Target: the serine/threonine-protein phosphatase 2A 65 kDa regulatory subunit A alpha isoform-like protein from *Aphidius gifuensis*, possibly one domain of it: MSLRLNSIKKLLTIALALGAERTCSELMPFLTETIYNGDEVQLALAEQLGTFTPLVGRLDHVYCLLPPLEALATVDETVVRDKAVESLRNLASQHSPAYREDHFVPLVQRLTSGD
Starting binder, a nanobody, numbered sequentially along the chain shown: EVQLVESGGGLVQAGGSLRLSCVASGITLEGLYLAWYRQPPGNERDWVATIYYSFTTYADSVKGRFTVSRDNAKNTLYLQMNSLEPEDTATYYCWDYRNRIWGQGTLVTVSS

Predicted complex (target, then binder):
């Protein structure tokens, strides 16, 4: 299945229809592997994933959003990387210090060199 | 040729433990999104657990009892199953999200 820009704009609607468990077990791995394969809609994806916290409905489910965002933060296009890091920071601000320390801080440290 | 081969299934009493292995050939597991699924007798495959680097997620029915892990040096995916219940009886499959490849499965039977 090819990933189209129109589908990305409706990503939240698709994820709501799947529910939290299938979003994490089906949708997020699909998006992550699609990024790896050079999908051209990377910027829109980076933006949309940053808005998903209310969607997954639970703090422990936001964890599944991190793999595709990390992949987007490593692509060649600088504007995509910057948006992905921005989305990661926005998501992190919505979580407890303990959750941030366990899941977000190590990820962000891997991605940033202090730029 | 890419292959995933599960092993470690067998008969175990309720409350017992079992470790499943999924050995890959023709691909390197490091860096892949990988999962365990299971198919109870006469039913569809159900998702069990997913791993990507250090990120793991679990179905609610196994959370706290099962642990997914990967040994990159052995190119092997593991599923540690503790506190087994008869409802865990199924054929267990490993799944490679990138190449869309299933293993052949390994049967786990949990007796009361």
């Amino acid at each position: 299945m090819s990933l189209r820009l129109n589908s990305i704009k409706k990503l939240l609607t698709i994820a709501l229809a799947l529910g939290a468990e299938r979003t994490c077990s089906e949708l997020m791995p699909f998006l992550t592997e699609t990024i790896y394969n050079g999908d051209e809609v990377q910027l829109a994806l980076a933006e949309q994933l940053g808005t998903f916290t209310p969607l997954v409905g639970r703090l422990d489910h936001v964890y599944c959003l991190l793999p595709p965002l990390e992949a987007l933060a490593t692509v060649d296009e600088t504007v995509v990387r910057d948006k992905a890091v921005e989305s990661l920071r926005n998501l992190a601000s919505q979580h407890s210090p303990a959750y941030r320390e366990d899941h977000f801080v190590p990820l962000v440290q891997r991605l940033t060199s202090g730029d | 040729e890419v292959q995933l081969v599960e092993s470690g299934g067998g008969l175990v009493q309720a409350g017992g433990s079992l470790r499943l292995s999924c050995v890959a050939s023709g691909i390197t597991l490091e860096g892949l999104y990988l999962a365990w699924y299971r198919q109870p007798p006469g039913n569809e495959r159900d998702w069990v657990a997913t791993i990507y680097y250090s990120f793991t997620t679990y179905a609610d029915s196994v959370k706290g009892r099962f642990t997914v892990s990967r040994d990159n040096a052995k190119n092997t995916l593991y599923l540690q199953m503790n506190s087994l219940e008869p409802e865990d009886t199924a054929t267990y499959y490993c799944w490679d999200y990138r190449n869309r490849i299933w293993g052949q499965g390994t049967l786990v039977t949990v007796s009361s």

Nothing here was measured in a laboratory: the structures and the binding outcomes alike are computational predictions.

## E30D in the first CDR loop

The first design shortened one acidic side chain of the binder. Glu30, in CDR1, had no lasting contact with the target. Applied to this binder, E30D was predicted to be neutral for binding the target, so the parent sequence stayed as it was. Asp30 made no lasting contact either. The change kept the negative charge and fell where the target was out of reach, which probably explains the flat result.

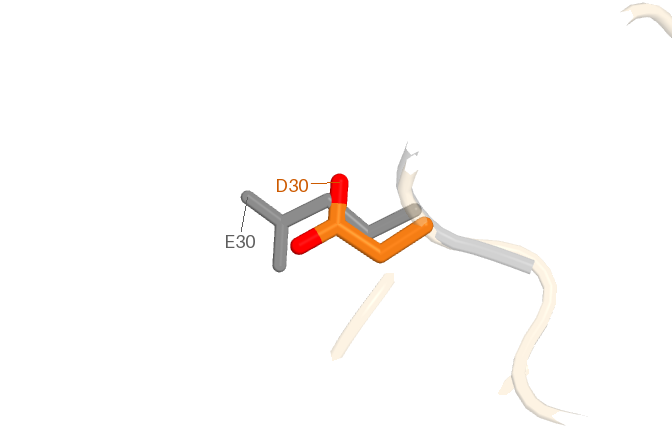
Close-up of E30D, with the old side chain in gray and the new one in orange; no target residue (blue) lies close enough to be drawn. Only one of the repeated predictions is pictured each time, with dashes for its possible hydrogen bonds; the text follows the consensus of the predictions, so the two can differ.

## Y33W + T56N

Tyr33, in CDR1, lay against the target's Pro29, Thr32 and Pro67. Thr56, in CDR2, only grazed the target's Tyr63. As long as Y33W + T56N was included, the binder was predicted to underperform the parent sequence by a wide margin, and neither change was kept. The model gave no reliable placement for the variant, so its contacts cannot be read. Tryptophan is larger than tyrosine and may not have fitted the space at position 33, but the pair leaves the two changes unseparated.

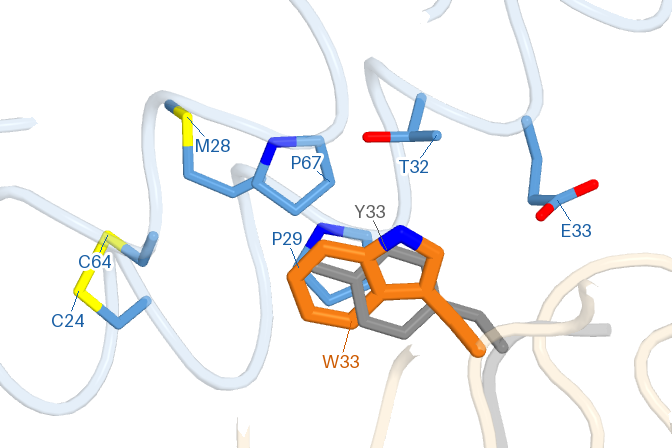
Close-up of Y33W beside the target's Pro29, Thr32, Glu33 and Pro67.

## L32W + F55Q

Leu32, in CDR1, made slight contact with the target's Glu33. Phe55, in CDR2, did far more: it lay against Tyr63, Leu66, Pro67 and Leu107, and its backbone hydrogen-bonded to Tyr63. Here was the call for L32W + F55Q: predicted binding was down, and sharply. The parent sequence was retained. No trustworthy pose came with the variant. A likely reason is that glutamine, polar and without a ring, is a poor replacement for phenylalanine on a largely greasy patch, though L32W may have contributed.

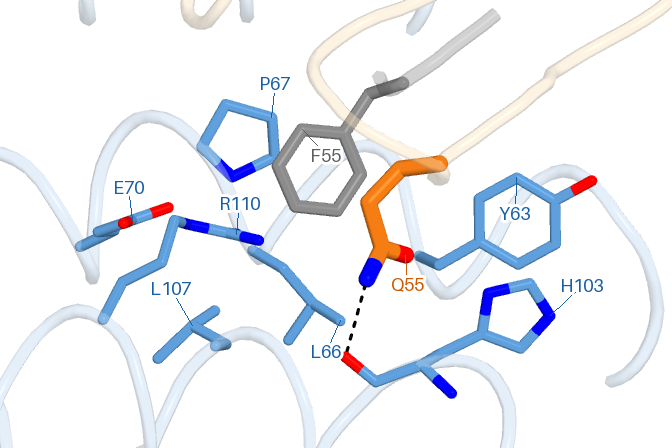
Close-up of F55Q near the target's Tyr63, Leu66, Pro67 and Leu107.

## Y52W

Tyr52, in CDR2, rested on the target's Thr32 and Pro67. This design changed it alone, exchanging one aromatic side chain for a bulkier one. When Y52W was applied, contact with the target was predicted to weaken greatly, and Tyr52 stayed in the parent sequence. The predicted pose was too uncertain to show what Trp52 would touch. The added bulk may not have suited the loop as it then stood, but the contacts do not settle the matter.

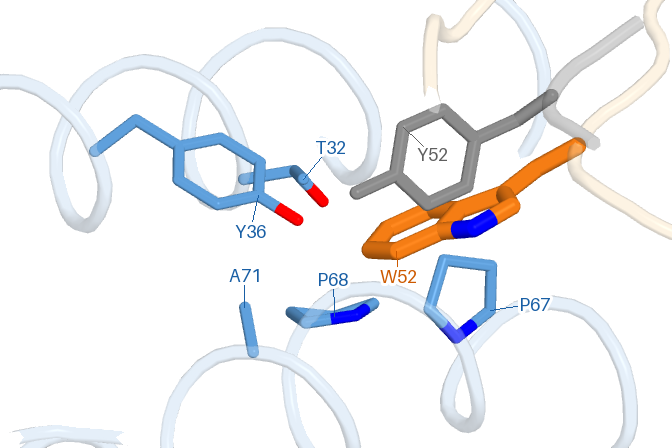
Close-up of Y52W near the target's Thr32, Pro67 and Ala71.

## Y33V + Y52I

Here both tyrosines gave way to smaller aliphatic residues. Tyr33 had covered the target's Pro29, Thr32 and Pro67, while Tyr52 shared Thr32 and Pro67 with it. The Y33V + Y52I variant showed much reduced predicted binding to the target, and the parent sequence was unchanged. Its placement was not dependable. Valine and isoleucine are hydrophobic but lack the broad ring of tyrosine, so the pair probably gave up surface over the proline-rich patch. How much each change cost is unknown.

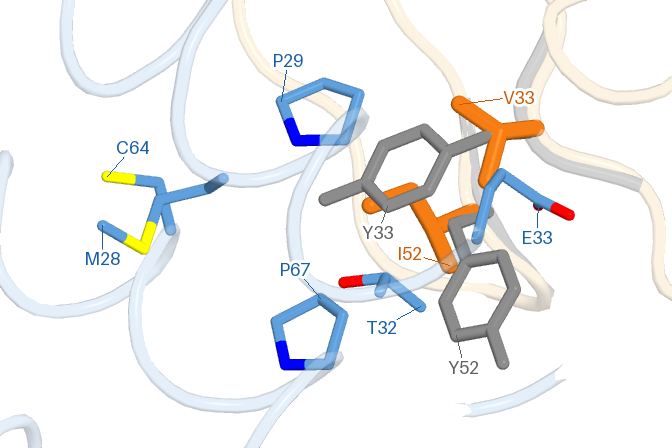
Close-up of Y33V + Y52I, laid onto the earlier pose, with the target's Pro29, Thr32 and Pro67.

## F55Y + A59F

Phe55 still lay against the target's Tyr63, Leu66, Pro67 and Leu107, with its backbone bonded to Tyr63. Ala59, also in CDR2, just reached the target's Glu21. Consider F55Y + A59F: relative to the parent sequence, the predicted affinity of this binder for the target was raised. Both changes were carried forward.

Tyr55 kept its packing on Leu66 and Pro67 and formed hydrogen bonds with Glu70 and Arg110. Phe59 now covered part of Glu21, and the binder's Thr57 settled against Tyr63. A salt bridge between the binder's Lys63 and the target's Asp60 was lost. The likely gain is a ring that also carries a polar hydroxyl at position 55, together with more surface at 59; the two were not tested apart.

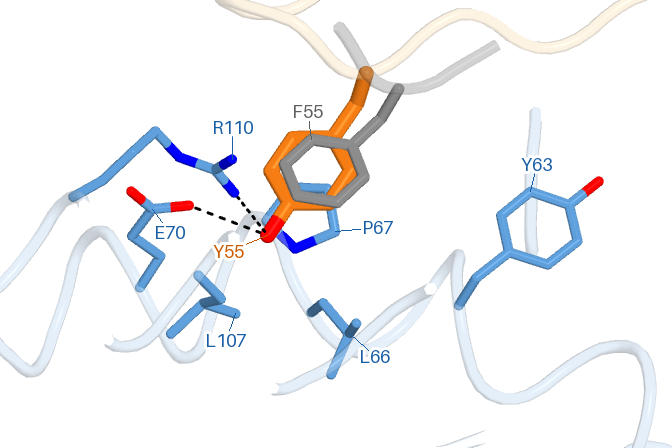
Close-up of F55Y with the target's Leu66, Pro67, Glu70 and Arg110.

## L32H

In the new parent sequence, Leu32 had no lasting contact with the target. This design replaced it with histidine and changed nothing else. Applied to this binder, L32H was predicted to be beneficial for binding the target, and His32 was carried forward. It made only a light contact with the target's Glu33, while the binder's Tyr55 gained packing on Tyr63. A polar histidine may suit the neighborhood of an acidic residue better than leucine does, but contacts this thin explain the gain only in part.

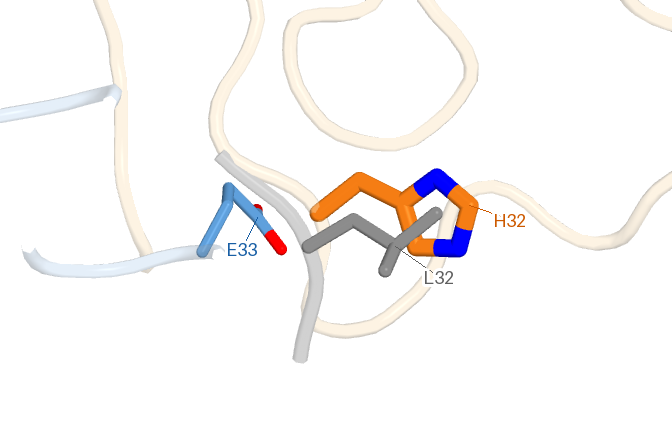
Close-up of L32H near the target's Glu33.

## Y52R + R98G

Tyr52 rested on the target's Thr32 and Pro67. Arg98, in CDR3, lay along Glu33 and formed a salt bridge with it. As long as Y52R + R98G was included, the binder was predicted to fall far behind the parent sequence, which was kept. The model could not place the variant securely. Glycine has no side chain with which to answer the charge of Glu33, and arginine removes the ring at 52. Either loss could matter, and the pair does not rank them.

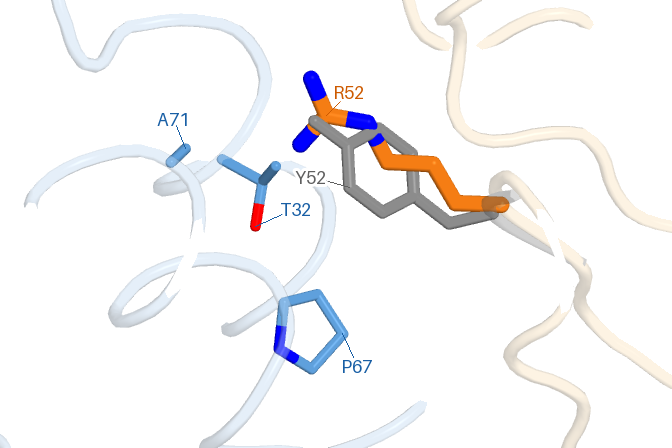
Close-up of Y52R, laid onto the earlier pose, near the target's Thr32, Pro67 and Ala71.

## Y52S + S54R

Tyr52 had the same two neighbors, Thr32 and Pro67. Ser54, in CDR2, made marginal contact with the target's Tyr63 and Arg110. Here was the call for Y52S + S54R: predicted binding was down by a large amount, and both serine and arginine were left out of the parent sequence. No firm pose emerged. Serine is too small to replace the tyrosine ring, and a positive charge at 54 may have been unwelcome near Arg110. The separate effects remain open.

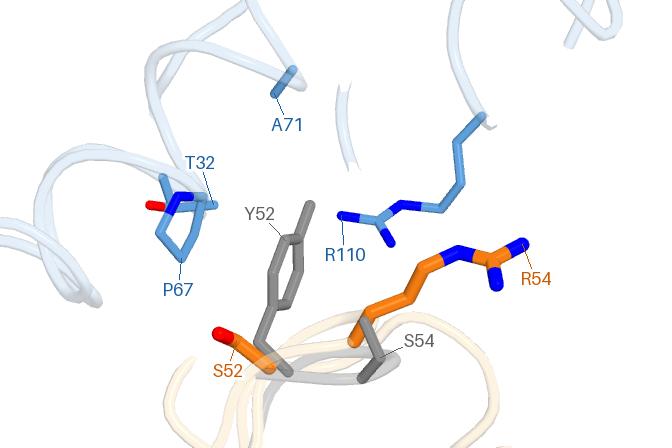
Close-up of Y52S + S54R, laid onto the earlier pose, with the target's Thr32, Pro67, Ala71 and Arg110.

## H32N + R98Y

His32 touched the target's Glu33 lightly, whereas Arg98 held the same residue by packing and a salt bridge. When H32N + R98Y was applied, contact with the target was predicted to weaken severely; His32 and Arg98 remained. The variant's position on the target was unclear. Tyrosine offers a ring but no positive charge, so losing the charge pairing with Glu33 is a plausible cause, with some part possibly played by H32N.

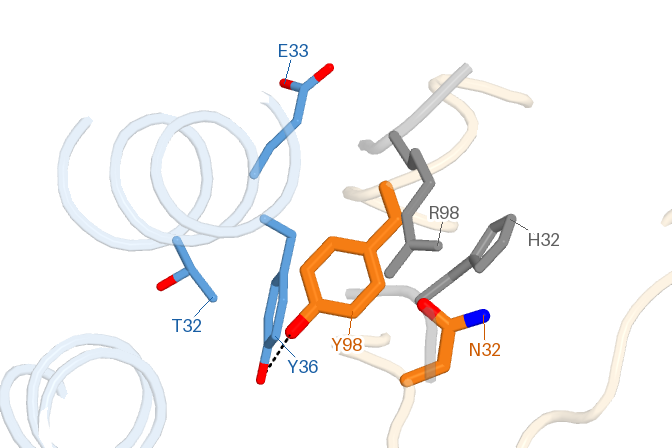
Close-up of H32N + R98Y near the target's Thr32, Glu33 and Tyr36.

## Y33F + Y52N

By this stage Tyr33 lay against the target's Pro29, Thr32, Glu33 and Pro67, and its backbone hydrogen-bonded to Glu33. Tyr52 still covered Thr32 and Pro67. The Y33F + Y52N variant showed far weaker predicted binding to the target, and the parent sequence stood. No pose could be relied on. Phenylalanine keeps the ring at 33 and drops only the hydroxyl, while asparagine removes the ring at 52. The second is the larger chemical loss, but the design does not prove it was the decisive one.

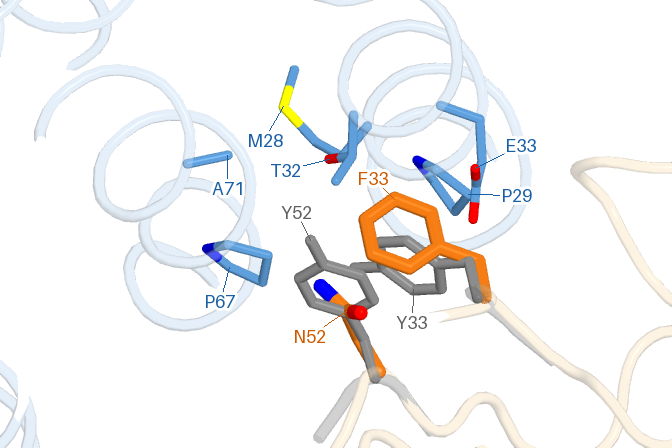
Close-up of Y33F + Y52N, laid onto the earlier pose, with the target's Pro29, Thr32, Glu33 and Pro67.

## Y33V + Y55R

Tyr33 kept the contacts just described. Tyr55 lay against the target's Tyr63, Leu66 and Pro67 and hydrogen-bonded to Glu70 and Arg110. Consider Y33V + Y55R: relative to the parent sequence, the predicted affinity of this binder for the target was lowered, and by a large step. Neither change was adopted. The model offered no settled pose. Two aromatic rings were lost at once, and the new arginine carried the same charge as the nearby Arg110; either may have contributed.

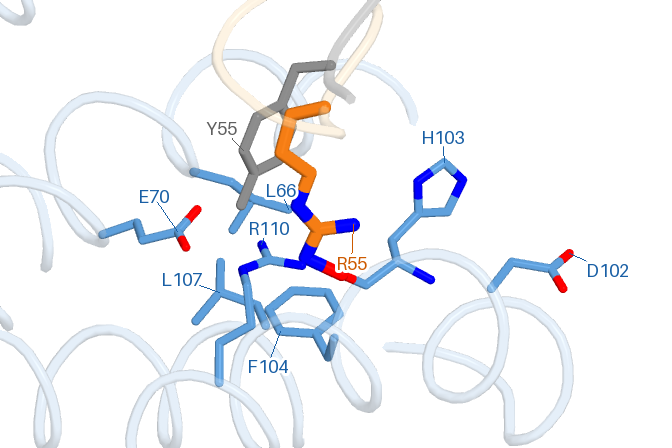
Close-up of Y55R near the target's Leu66, Glu70, Leu107 and Arg110.

## Y52W + T57N

Tyr52 sat on the target's Thr32 and Pro67, and Thr57, in CDR2, had slight contact with Tyr63. Y52W had been tried alone on the starting binder; here it came with T57N, in a parent sequence that already held His32, Tyr55 and Phe59. Applied to this binder, Y52W + T57N was predicted to be beneficial for binding the target, and both changes were carried forward.

Trp52 covered Thr32 and Pro67 and extended to Glu70 and Ala71. Asn57 made only faint contact with Cys24 and Cys64. The wider reach of the larger ring probably helped. Whether T57N or the earlier changes made room for it cannot be told.

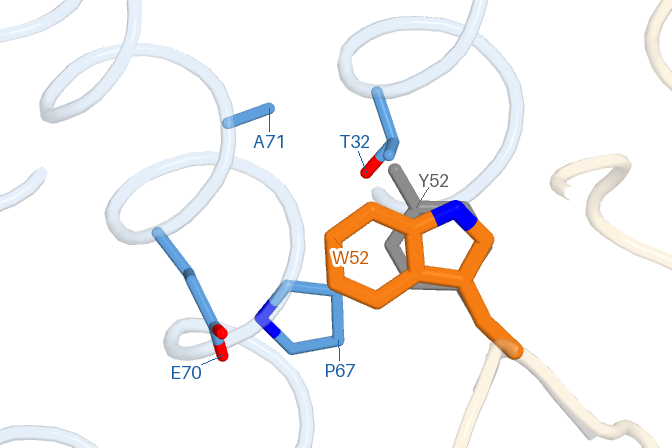
Close-up of Y52W with the target's Thr32, Pro67, Glu70 and Ala71.

## F59A + R98N

Phe59 lay against the target's Glu21, and Arg98 held Glu33 through packing and a salt bridge. F59A restored the starting residue at 59, while R98N removed a positive charge. As long as F59A + R98N was included, the binder was predicted to trail the parent sequence badly, so Phe59 and Arg98 stayed. The variant's pose was unresolved. Asparagine is neutral and cannot form the salt bridge with Glu33, a likely part of the loss; the share due to F59A is unknown.

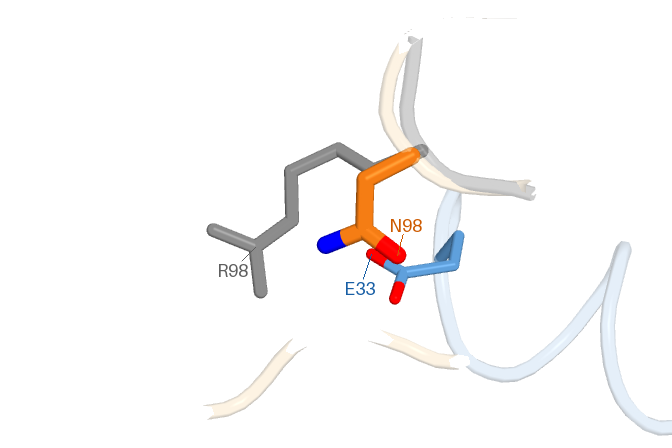
Close-up of R98N, laid onto the earlier pose, near the target's Glu33.

## S54R + R98N

This design removed the positive charge at 98 and placed one at 54. Ser54 had only slight contact with the target's Tyr63 and Arg110; Arg98 was still paired with Glu33. Here was the call for S54R + R98N: predicted binding was down heavily, and the parent sequence was kept.

The binder was modelled in a different pose. Arg54 now formed the salt bridge with Glu33, packed against Tyr36 and hydrogen-bonded to it through its backbone, while Asn98 lay against Tyr63. Thus a salt bridge to Glu33 was not enough by itself, perhaps because the shifted pose gave up other favorable contacts.

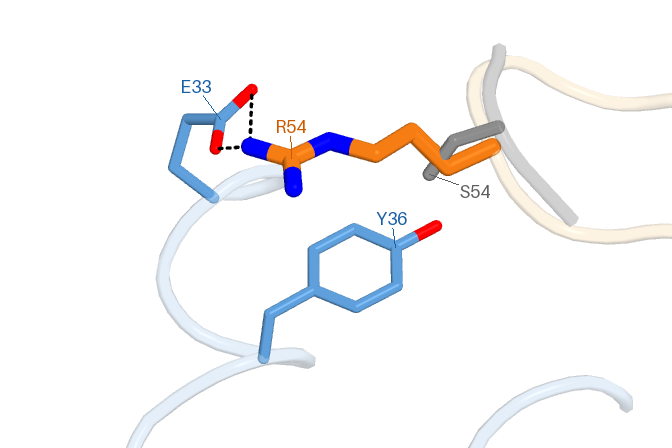
Close-up of S54R near the target's Glu33 and Tyr36, with the old binder laid onto the new pose.

## Y55D

Tyr55 packed against the target's Tyr63, Leu66 and Pro67 and hydrogen-bonded to Glu70 and Arg110. Here it alone was changed, to a short acidic residue. When Y55D was applied, contact with the target was predicted to weaken markedly, and Tyr55 remained.

Asp55 formed a salt bridge with Arg110 and kept packing on Pro67, but it placed a negative charge close to Glu70. The binder's Asn57 moved against Tyr63. The new salt bridge probably did not repay the lost aromatic surface and the repulsion from Glu70.

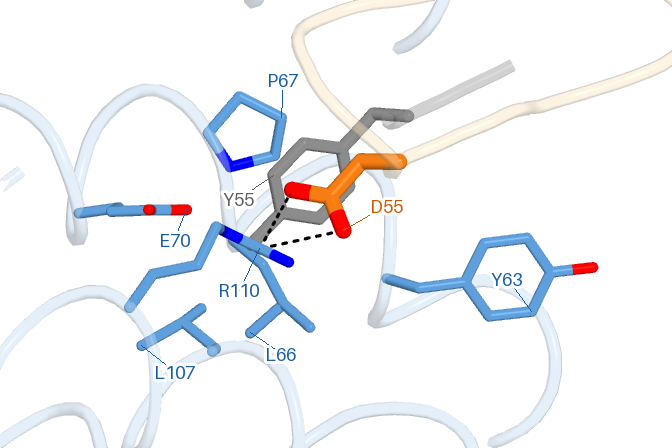
Close-up of Y55D among the target's Tyr63, Leu66, Pro67, Glu70 and Arg110.

## What this target wants from a binder

The best design overall carried L32H, Y52W, F55Y, T57N and A59F, and was predicted to bind far better than the starting binder: EVQLVESGGGLVQAGGSLRLSCVASGITLEGHYLAWYRQPPGNERDWVATIWYSYTNYFDSVKGRFTVSRDNAKNTLYLQMNSLEPEDTATYYCWDYRNRIWGQGTLVTVSS

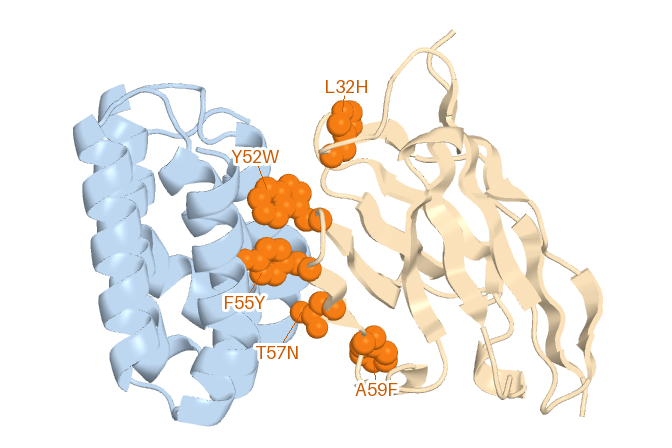
The whole final complex, with the target in pale blue, the binder in pale orange and the side chains that differ from the start shown as orange spheres.

The predictions favor aromatic side chains at binder positions 33, 52 and 55, facing a target surface built around Pro29, Thr32, Leu66 and Pro67. At 55, tyrosine suits both the greasy patch and the polar Glu70 and Arg110; aspartate alone was costly, and glutamine and arginine failed in pairs. At 52, tryptophan was favored only in the later background, while small, polar or charged replacements fell short, always with a partner change. Tyr33 is best kept, though no design tested it alone.

At 98, the predictions favor arginine, whose positive charge meets Glu33. Glycine, tyrosine and asparagine all accompanied large losses, again in pairs. Histidine at 32 was favored on its own, and phenylalanine at 59 adds contact with Glu21, although its separate value is unproven. Trp47 and Tyr97, which touch the target around Glu21, Ser25 and Pro29, were never varied.

What to avoid, on these predictions, is stripping rings from the central patch, removing the charge at 98, or putting arginine at 54. Position 30 appears indifferent to a change that preserves its charge.